# Recognition of a Thioredoxin Active Site by an Antibody Fv

A bulky tryptophan sits just ahead of the paired cysteines in the active site of thioredoxin. The target here was the thioredoxin of a Candidatus Melainabacteria bacterium, and the binder was an antibody Fv. All structures, and all gains or losses in binding, were computed rather than measured.

Target sequence: MYNIFMITKLDEKNFDEYTKSGLKVVEFFAEWCGYCKMQKPILEEMEKVNIGQIDAEKSPSIARKFNINGFPTMIIMKNGSEVDRLVGFHSKYDIMSVVMKYLK

Starting Fv: VH: QVQLVQSGAEVKKPGASVKVSCKASGYTFTNSITHWVRQAPGQGLEWMGWIDFKFDETNYAQKFQGRVTMTRDTSISTAYMELSRLRSDDTAVYYCARDLPDSTPYWMRAANYWGQGTLVTVSS VL: DIQMTQSPSSLSASVGDRVTITCRASQSVISALNWYQQKPGKAPKLLIYAASKLQSGVPSRFSGSGSGTDFTLTISSLQPEDFATYYCQQTFFKHGTFGQGTKVEIK

Co-folded model of the target and the binder:
């Protein structure tokens, strides 16, 4: 049986439950952000990593919690805590390189 | 050497339209956001909208929705703002401005390079 | 729509004074807050972006602080060339809203 890695849409209702366990990549985006649109197909191609996406305009309190000041920003979450972040557009290899630091 | 050179002052009657041009040089025009901002005499800055040339998107302030159109001609590195159904309270200096340089792979929108402004007078 | 309110609307100050201008957003804009300076007959000039980042070529006497809804522009020692109108602008939401401006005049 193979694992299917899908992008989870996040908001205030499911953010805590999604991020409280495991290793997650959480992308903060804005709908007006062109680099965020370019990032999306790269995230959809990612394998072996769980990815959540959250619209910072629709969930500003969560974006404030993580001090998001540019888009896109990917927060690497391990068991409910931020352990790293990537600011701006990144290749699949860049993202995976950072994620690999936290696999154990 | 980023430069934004705008078209000259215009006098219009109520009900007419105006189209202001903004010719860009010294940067990659197709990879930037251009803002349009106006300022009525003695008043503050009023954001009208922006056009993203790379991703072919526009966003207008609600106040101008339905009256403003922002376009571009990439072959001559020129942005345009057209405001229709002019009223006397549309008398203002109209500015184009470019976002911070696209050398970073993320957006923190801030208008760093401004045109000289175009006075549009709508006589009653 | 988000509203940006500056205080004060105007102030009088002397060369060498410490000047503080505030900007309040009706909703959190996190750190997506810019400050501009405008002199009569001139286009605005960007001073501060992302709440606290100084734009290249801007003197270090200018500083920005704050996050969320409350932001401050500080001029540590006012110079003759600093008499101008100052605007805050949020760029967190789709529409980039300006505050109404603060005029800094010579006392």
């Amino acid at each position: 049986m193979y694992n299917i890695f899908m992008i989870t849409k996040l908001d205030e209702k499911n953010f805590d439950e999604y991020t409280k366990s495991g290793l997650k990549v959480v992308e903060f985006f804005a709908e007006w952000c062109g680099y965020c649109k370019m990032q999306k197909p790269i995230l959809e191609e990612m394998e072996k990593v769980n990815i959540g996406q959250i619209d910072a305009e629709k969930s500003p309190s969560i974006a404030r919690k993580f001090n998001i000041n540019g888009f896109p920003t990917m927060i690497i979450m391990k068991n409910g805590s931020e352990v790293d972040r990537l600011v701006g557009f990144h290749s699949k290899y860049d993202i995976m390189s950072v994620v690999m630091k936290y696999l154990k | 050497q980023v430069q934004l050179v705008q078209s000259g002052a215009e006098v219009k009657k109520p009900g007419a339209s105006v189209k202001v041009s903004c010719k860009a040089s010294g940067y990659t025009f197709t990879n930037s956001i251009t803002h349009w901002v106006r300022q009525a005499p003695g008043q503050g800055l009023e954001w009208m909208g922006w056009i993203d040339f790379k991703f072919d998107e526009t966003n207008y302030a609600q106040k101008f929705q339905g009256r403003v159109t922002m376009t571009r001609d990439t072959s001559i590195s020129t942005a345009y703002m057209e405001l229709s159904r002019l009223r006397s309270d549309d008398t203002a200096v109209y500015y184009c401005a470019r976002d911070l340089p696209d050398s970073t792979p993320y957006w923190m929108r801030a208008a760093n390079y401004w045109g000289q402004g175009t006075l549009v007078t709508v006589s009653s | 729509d988000i509203q940006m309110t500056q205080s004060p609307s105007s102030l009088s100050a002397s060369v060498g004074d410490r000047v503080t201008i505030t900007c309040r957003a009706s909703q959190s804009v996190i750190s997506a807050l810019n400050w501009y300076q405008q002199k009569p007959g001139k286009a605005p000039k960007l001073l501060i972006y992302a709440a606290s980042k100084l734009q290249s070529g801007v003197p270090s006497r200018f500083s920005g602080s704050g996050s969320g809804t409350d932001f401050t522009l500080t001029i540590s020692s006012l110079q003759p060339e600093d008499f101008a109108t100052y605007y805050c602008q949020q760029t967190f939401f789709k529409h980039g809203t300006f505050g109404q401006g603060t005029k800094v005049e010579i006392k």

Numbering is sequential along each chain and follows no antibody scheme. Binder residues are marked heavy or light, and unmarked residues are the target's. Each design was built on and compared with the template, the best design so far.

## 1. Heavy W107E

Heavy Trp107, in CDR-H3, lay against Trp32. Consequence of W107E: weaker predicted binding. No reliable pose emerged, so the cause was unclear, though this template may have needed the aromatic contact.

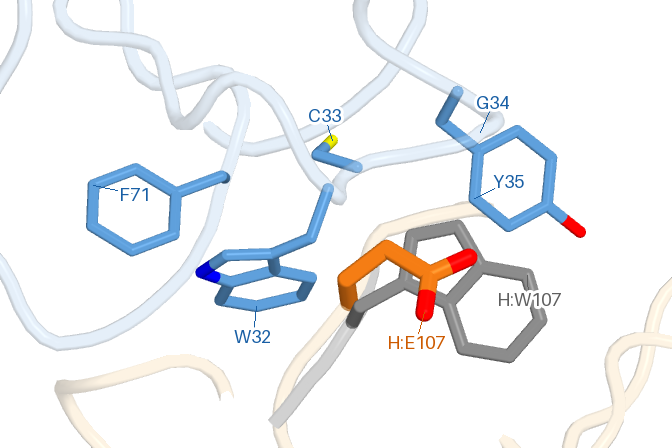
Heavy W107E with Trp32, Tyr35 and Phe71, showing the old side chain in gray, the new one in orange and target residues in blue. In every panel, a dashed line is a polar contact in that particular model; the discussion ignores those that don't recur across predictions.

## 2. Light F93Y

Light Phe93, in CDR-L3, rested on Glu57. F93Y was expected to weaken the complex. The Fv could not be placed with confidence, leaving the cost of one added hydroxyl unexplained.

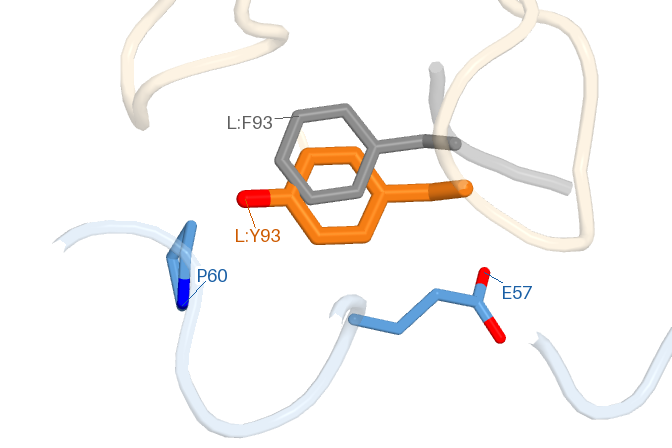
Light F93Y with Glu57 and Pro60.

## 3. Heavy D52S/E57N, light F92Y

In CDR-H2, heavy Asp52 had no stable partner, while heavy Glu57 formed a salt bridge with Lys37. Light Phe92 met Ala56, Glu57, Pro60 and Phe71. For this variant, the predicted strength of binding shrank sharply. The pose was uncertain, and either the lost charge pair or a hydroxyl on a largely nonpolar patch could have contributed.

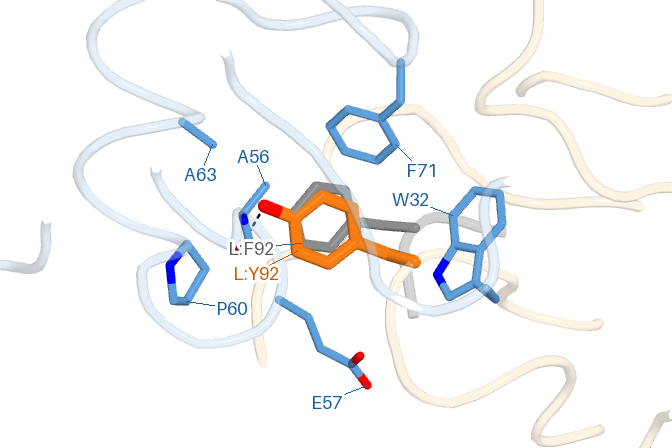
Light F92Y with Ala56, Glu57, Pro60 and Phe71.

## 4. Heavy P105G, light A32F/T91S

Heavy Pro105 grazed Tyr35, Gly88 and Phe89, and light Thr91 grazed Trp32. Light Ala32, in CDR-L1, had no lasting contact. The consequence was much stronger predicted binding, and this design became the template.

Light Phe32 reached Ile68, Asn69 and Phe71, plausibly covering surface that alanine was too small to reach. Heavy Gly105 brushed Tyr35, Phe71 and Pro72 and may have freed its loop, while light Ser91 had no regular partner. Heavy Asn31 gained a hydrogen bond to Tyr35. The mutations' separate shares were unresolved.

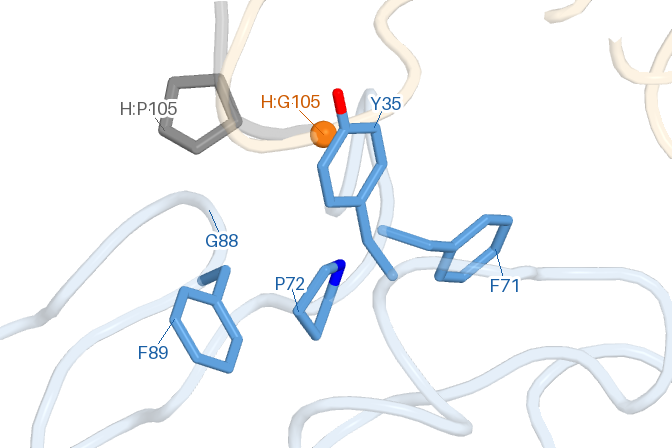
Heavy P105G with Tyr35, Phe71, Pro72 and Phe89.

## 5. Heavy R109G

Heavy Arg109 leaned on Trp32. R109G was expected to leave binding about unchanged, and the template was kept. Glycine lost that contact, but heavy Lys54 reached Met38 and heavy Trp107 settled against Phe71, perhaps in compensation.

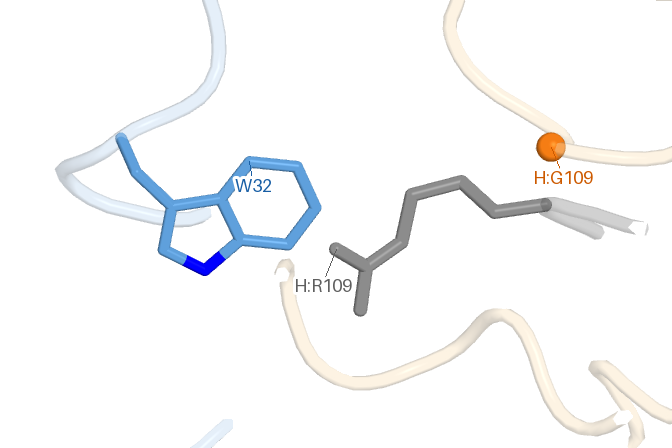
Heavy R109G with Trp32.

## 6. Heavy S103T/T104A/Y106N

In CDR-H3, heavy Ser103 had no consistent partner, heavy Thr104 shared a backbone hydrogen bond with Phe89, and heavy Tyr106 skimmed Asn69, Gly70 and Phe71. For this variant, predicted binding declined. Alanine kept the backbone bond, and asparagine made only faint contacts. Heavy Lys54 and heavy Phe55 both left Tyr35, suggesting that changes in one loop had unsettled its neighbor.

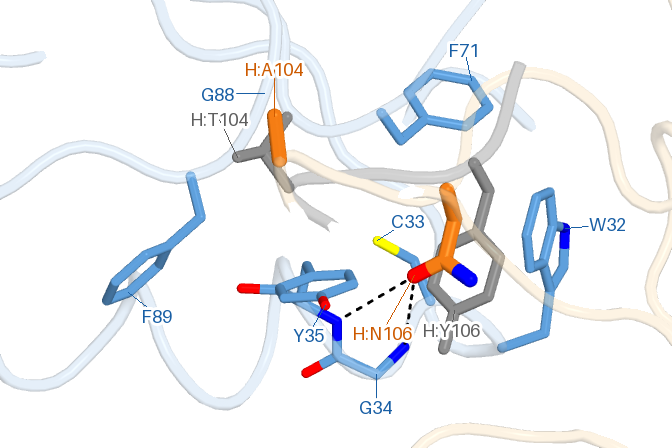
Heavy Y106N/T104A with Tyr35, Phe71 and Phe89.

## 7. Heavy N59D

Heavy Asn59, in CDR-H2, made no sustained contact. Consequence of N59D: weaker modelled binding. Aspartate found no partner either, but heavy Phe55 lost Tyr35 and Met38, so the added charge may have acted indirectly.

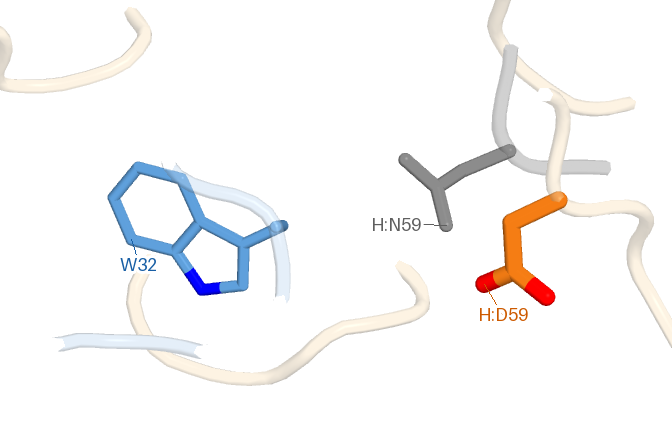
Heavy N59D with Trp32.

## 8. Heavy F55L/T104Y, light F92W

Heavy Phe55 covered Gly34, Tyr35 and Met38, heavy Thr104 bonded to the Phe89 backbone, and light Phe92 met Ala56, Glu57 and Phe71. The combination was expected to weaken the complex greatly. No dependable pose remained to show whether the lost ring or the larger side chains were responsible.

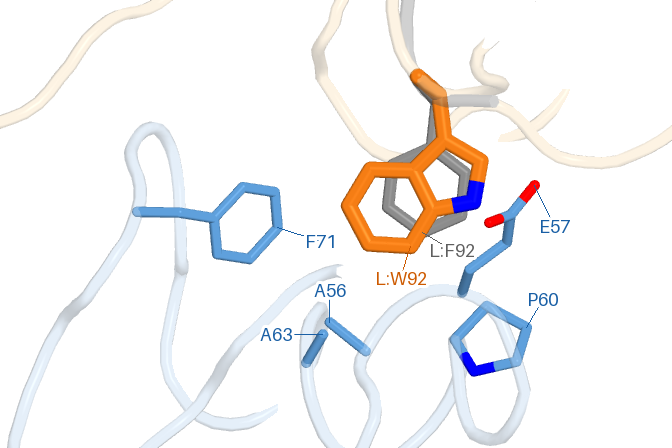
Light F92W with Ala56, Glu57 and Phe71.

## 9. Light F32H

Light Phe32 lay across Ile68, Asn69 and Phe71. For the F32H variant, the predicted strength of binding fell steeply. Histidine still touched Asn69 and Phe71 and hydrogen-bonded to the Ile68 backbone, while heavy Phe55 lost Tyr35 and Met38. A polar bond was apparently a poor exchange for nonpolar coverage.

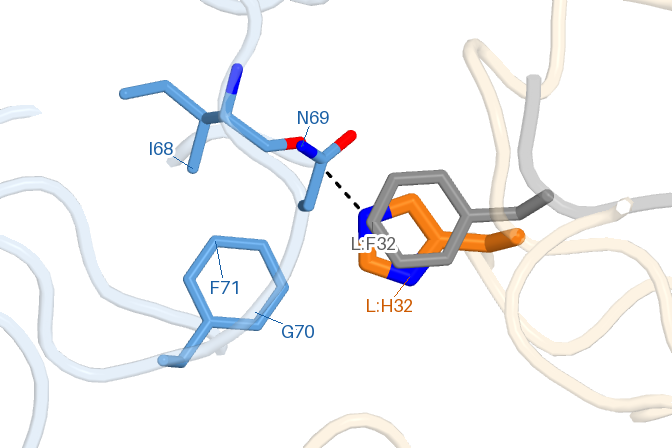
Light F32H with Ile68, Asn69 and Phe71.

## 10. Heavy S103Y/T104R, light I30Y

Heavy Ser103 stood clear of the target, heavy Thr104 bonded to the Phe89 backbone, and light Ile30 nestled against Pro60, Ala63 and Arg64. The consequence was far weaker predicted binding. Every replacement was bulkier, so crowding was possible, but the pose was too uncertain to tell.

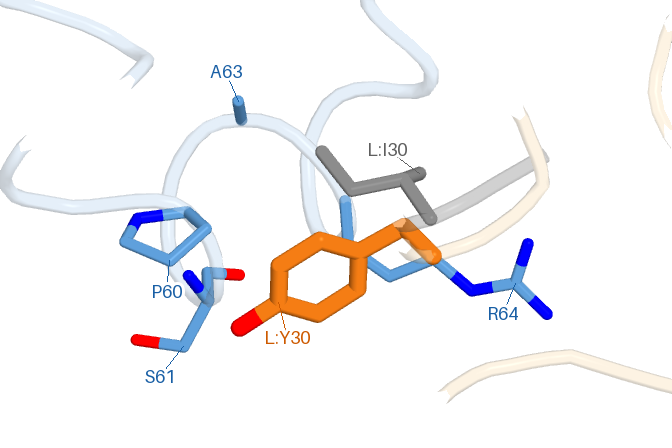
Light I30Y with Pro60, Ala63 and Arg64.

## 11. Heavy N31L/D52K/M108Y

Heavy Asn31, in CDR-H1, hydrogen-bonded to Tyr35, heavy Asp52 lacked a partner, and heavy Met108 touched Asn69. These mutations were expected to weaken the complex severely. Leucine met Tyr35 and Met38, lysine reached Trp32, and tyrosine retained Asn69. The gains probably failed to offset the lost hydrogen bond and the departure of heavy Phe55 from Gly34 and Tyr35.

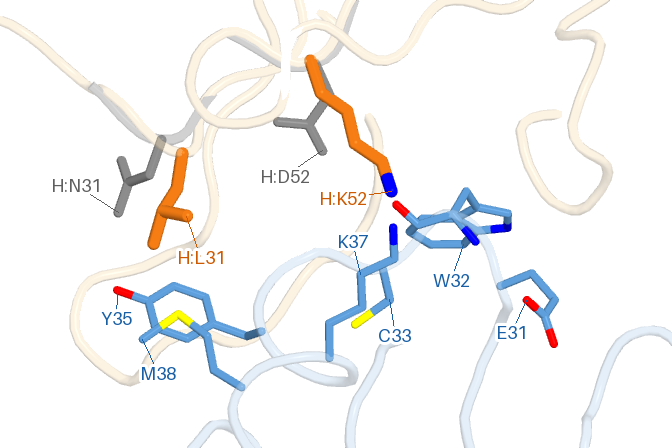
Heavy N31L/D52K with Trp32, Tyr35 and Met38, the old binder laid onto the new pose.

## 12. Heavy W50L/F55N, light F92M

Heavy Trp50 flanked Trp32, heavy Phe55 covered Gly34, Tyr35 and Met38, and light Phe92 met Ala56, Glu57 and Phe71. For this variant, computed binding strength dropped. Methionine kept its predecessor's partners and added a hydrogen bond from its backbone to Trp32. Both heavy replacements lost contact, making the missing rings the likelier cause.

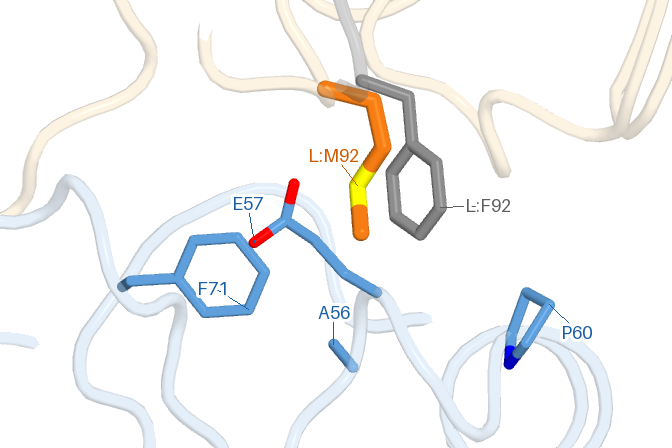
Light F92M with Ala56, Glu57 and Phe71.

## 13. Light F32Q

The ring of light Phe32 spanned Ile68, Asn69 and Phe71. Consequence of F32Q: weaker predicted binding. Glutamine hydrogen-bonded to the Asn69 backbone but abandoned Ile68 and Phe71. As with histidine, polarity seemed ill suited to this hydrophobic patch.

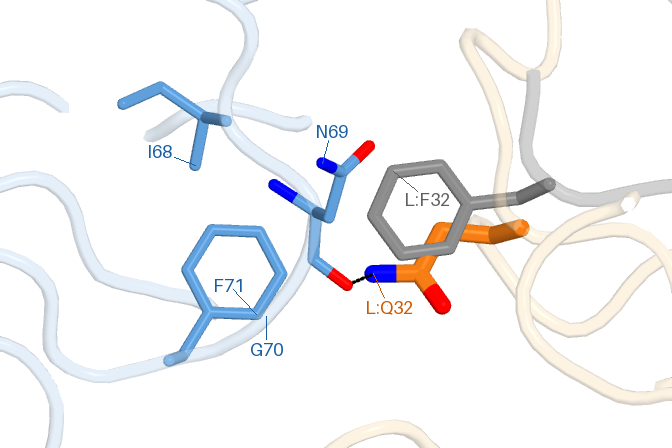
Light F32Q with Ile68, Asn69 and Phe71.

## 14. Heavy F55Y/E57N/G105N

Heavy Phe55 lay over Gly34, Tyr35 and Met38, heavy Glu57 paired with Lys37, and heavy Gly105 brushed Tyr35, Phe71 and Pro72. The trio was expected to weaken the complex markedly. Heavy Asn105 gained contact with Tyr35 and a backbone bond to Phe89. However, heavy Tyr55 shifted to Lys37 and the salt bridge vanished, losses that probably dominated.

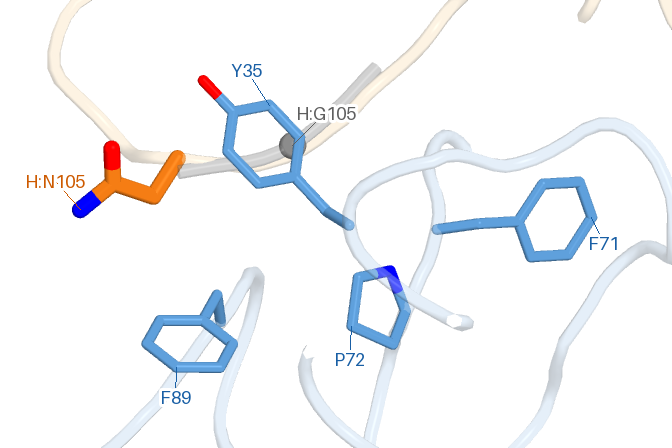
Heavy G105N with Tyr35 and Phe89.

## 15. Heavy W107E

In the current template, heavy Trp107 only skimmed Asn69, Gly70 and Phe71. For this W107E variant, the predicted strength of binding grew, and it became the template.

Glutamate tucked against Trp32, Cys33 and Tyr35 and hydrogen-bonded to the backbone of Gly34 and Tyr35, while its own backbone bonded to that of Phe71. Gly34 and Tyr35 begin a helix, where free amide groups suit a carboxylate. The same mutation had been unfavorable in design 1, so the mutations of design 4 presumably made this fit possible, perhaps through a more flexible CDR-H3.

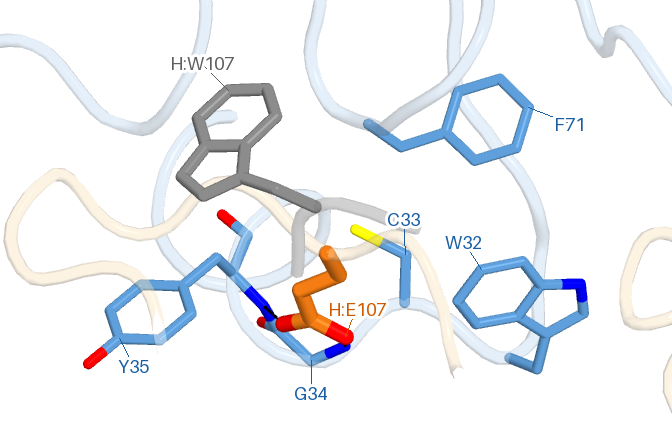
Heavy W107E with Trp32, Cys33, Gly34, Tyr35 and Phe71, the old binder laid onto the new pose.

## 16. Light F92L

Light Phe92 now touched Ala56, Glu57 and Pro60, with its backbone hydrogen-bonded to Trp32. Consequence of F92L: stronger predicted binding, and the mutation was kept. Leucine preserved the bond and traded Pro60 for Phe71, while light Ser28 took up Pro60. A smaller nonpolar side chain may have seated better here.

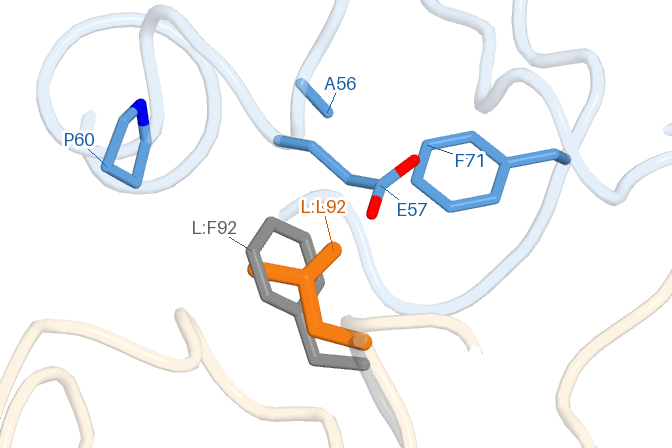
Light F92L with Ala56, Glu57, Pro60 and Phe71.

## What the target favored

Design 16 was the best overall, carrying heavy P105G/W107E and light A32F/T91S/F92L. Its interface was modelled with confidence, and its predicted binding far exceeded that of the starting Fv.

Final Fv: VH: QVQLVQSGAEVKKPGASVKVSCKASGYTFTNSITHWVRQAPGQGLEWMGWIDFKFDETNYAQKFQGRVTMTRDTSISTAYMELSRLRSDDTAVYYCARDLPDSTGYEMRAANYWGQGTLVTVSS VL: DIQMTQSPSSLSASVGDRVTITCRASQSVISFLNWYQQKPGKAPKLLIYAASKLQSGVPSRFSGSGSGTDFTLTISSLQPEDFATYYCQQSLFKHGTFGQGTKVEIK

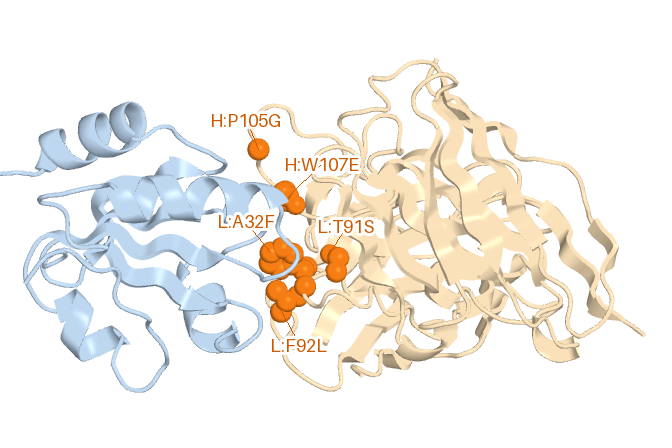
The final complex, with the target in pale blue, the binder in pale orange and side chains that differ from the start as orange spheres.

The predictions favored a glutamate at heavy 107 against the start of the active-site helix, but only alongside heavy Gly105 and light Phe32 and Ser91. Nearby, the backbone of heavy 104 and 105 bonded to Phe89. On the light chain, they favored phenylalanine at 32 over Ile68 and Phe71, and leucine at 92 beside Ala56 and Phe71.

The best models also retained heavy Trp50 on Trp32, heavy Phe55 over Tyr35 and Met38, heavy Glu57 paired with Lys37, and light Ile30 by Pro60, although these were altered only in combinations. Heavy Arg109 appeared dispensable in the template where it was tested.

The predictions disfavored polar residues at light 32, tyrosine at light 93, aspartate at heavy 59, and combinations that put larger rings at light 30 or 92. New contacts did not rescue any design in which heavy Phe55 lost its hold on Tyr35.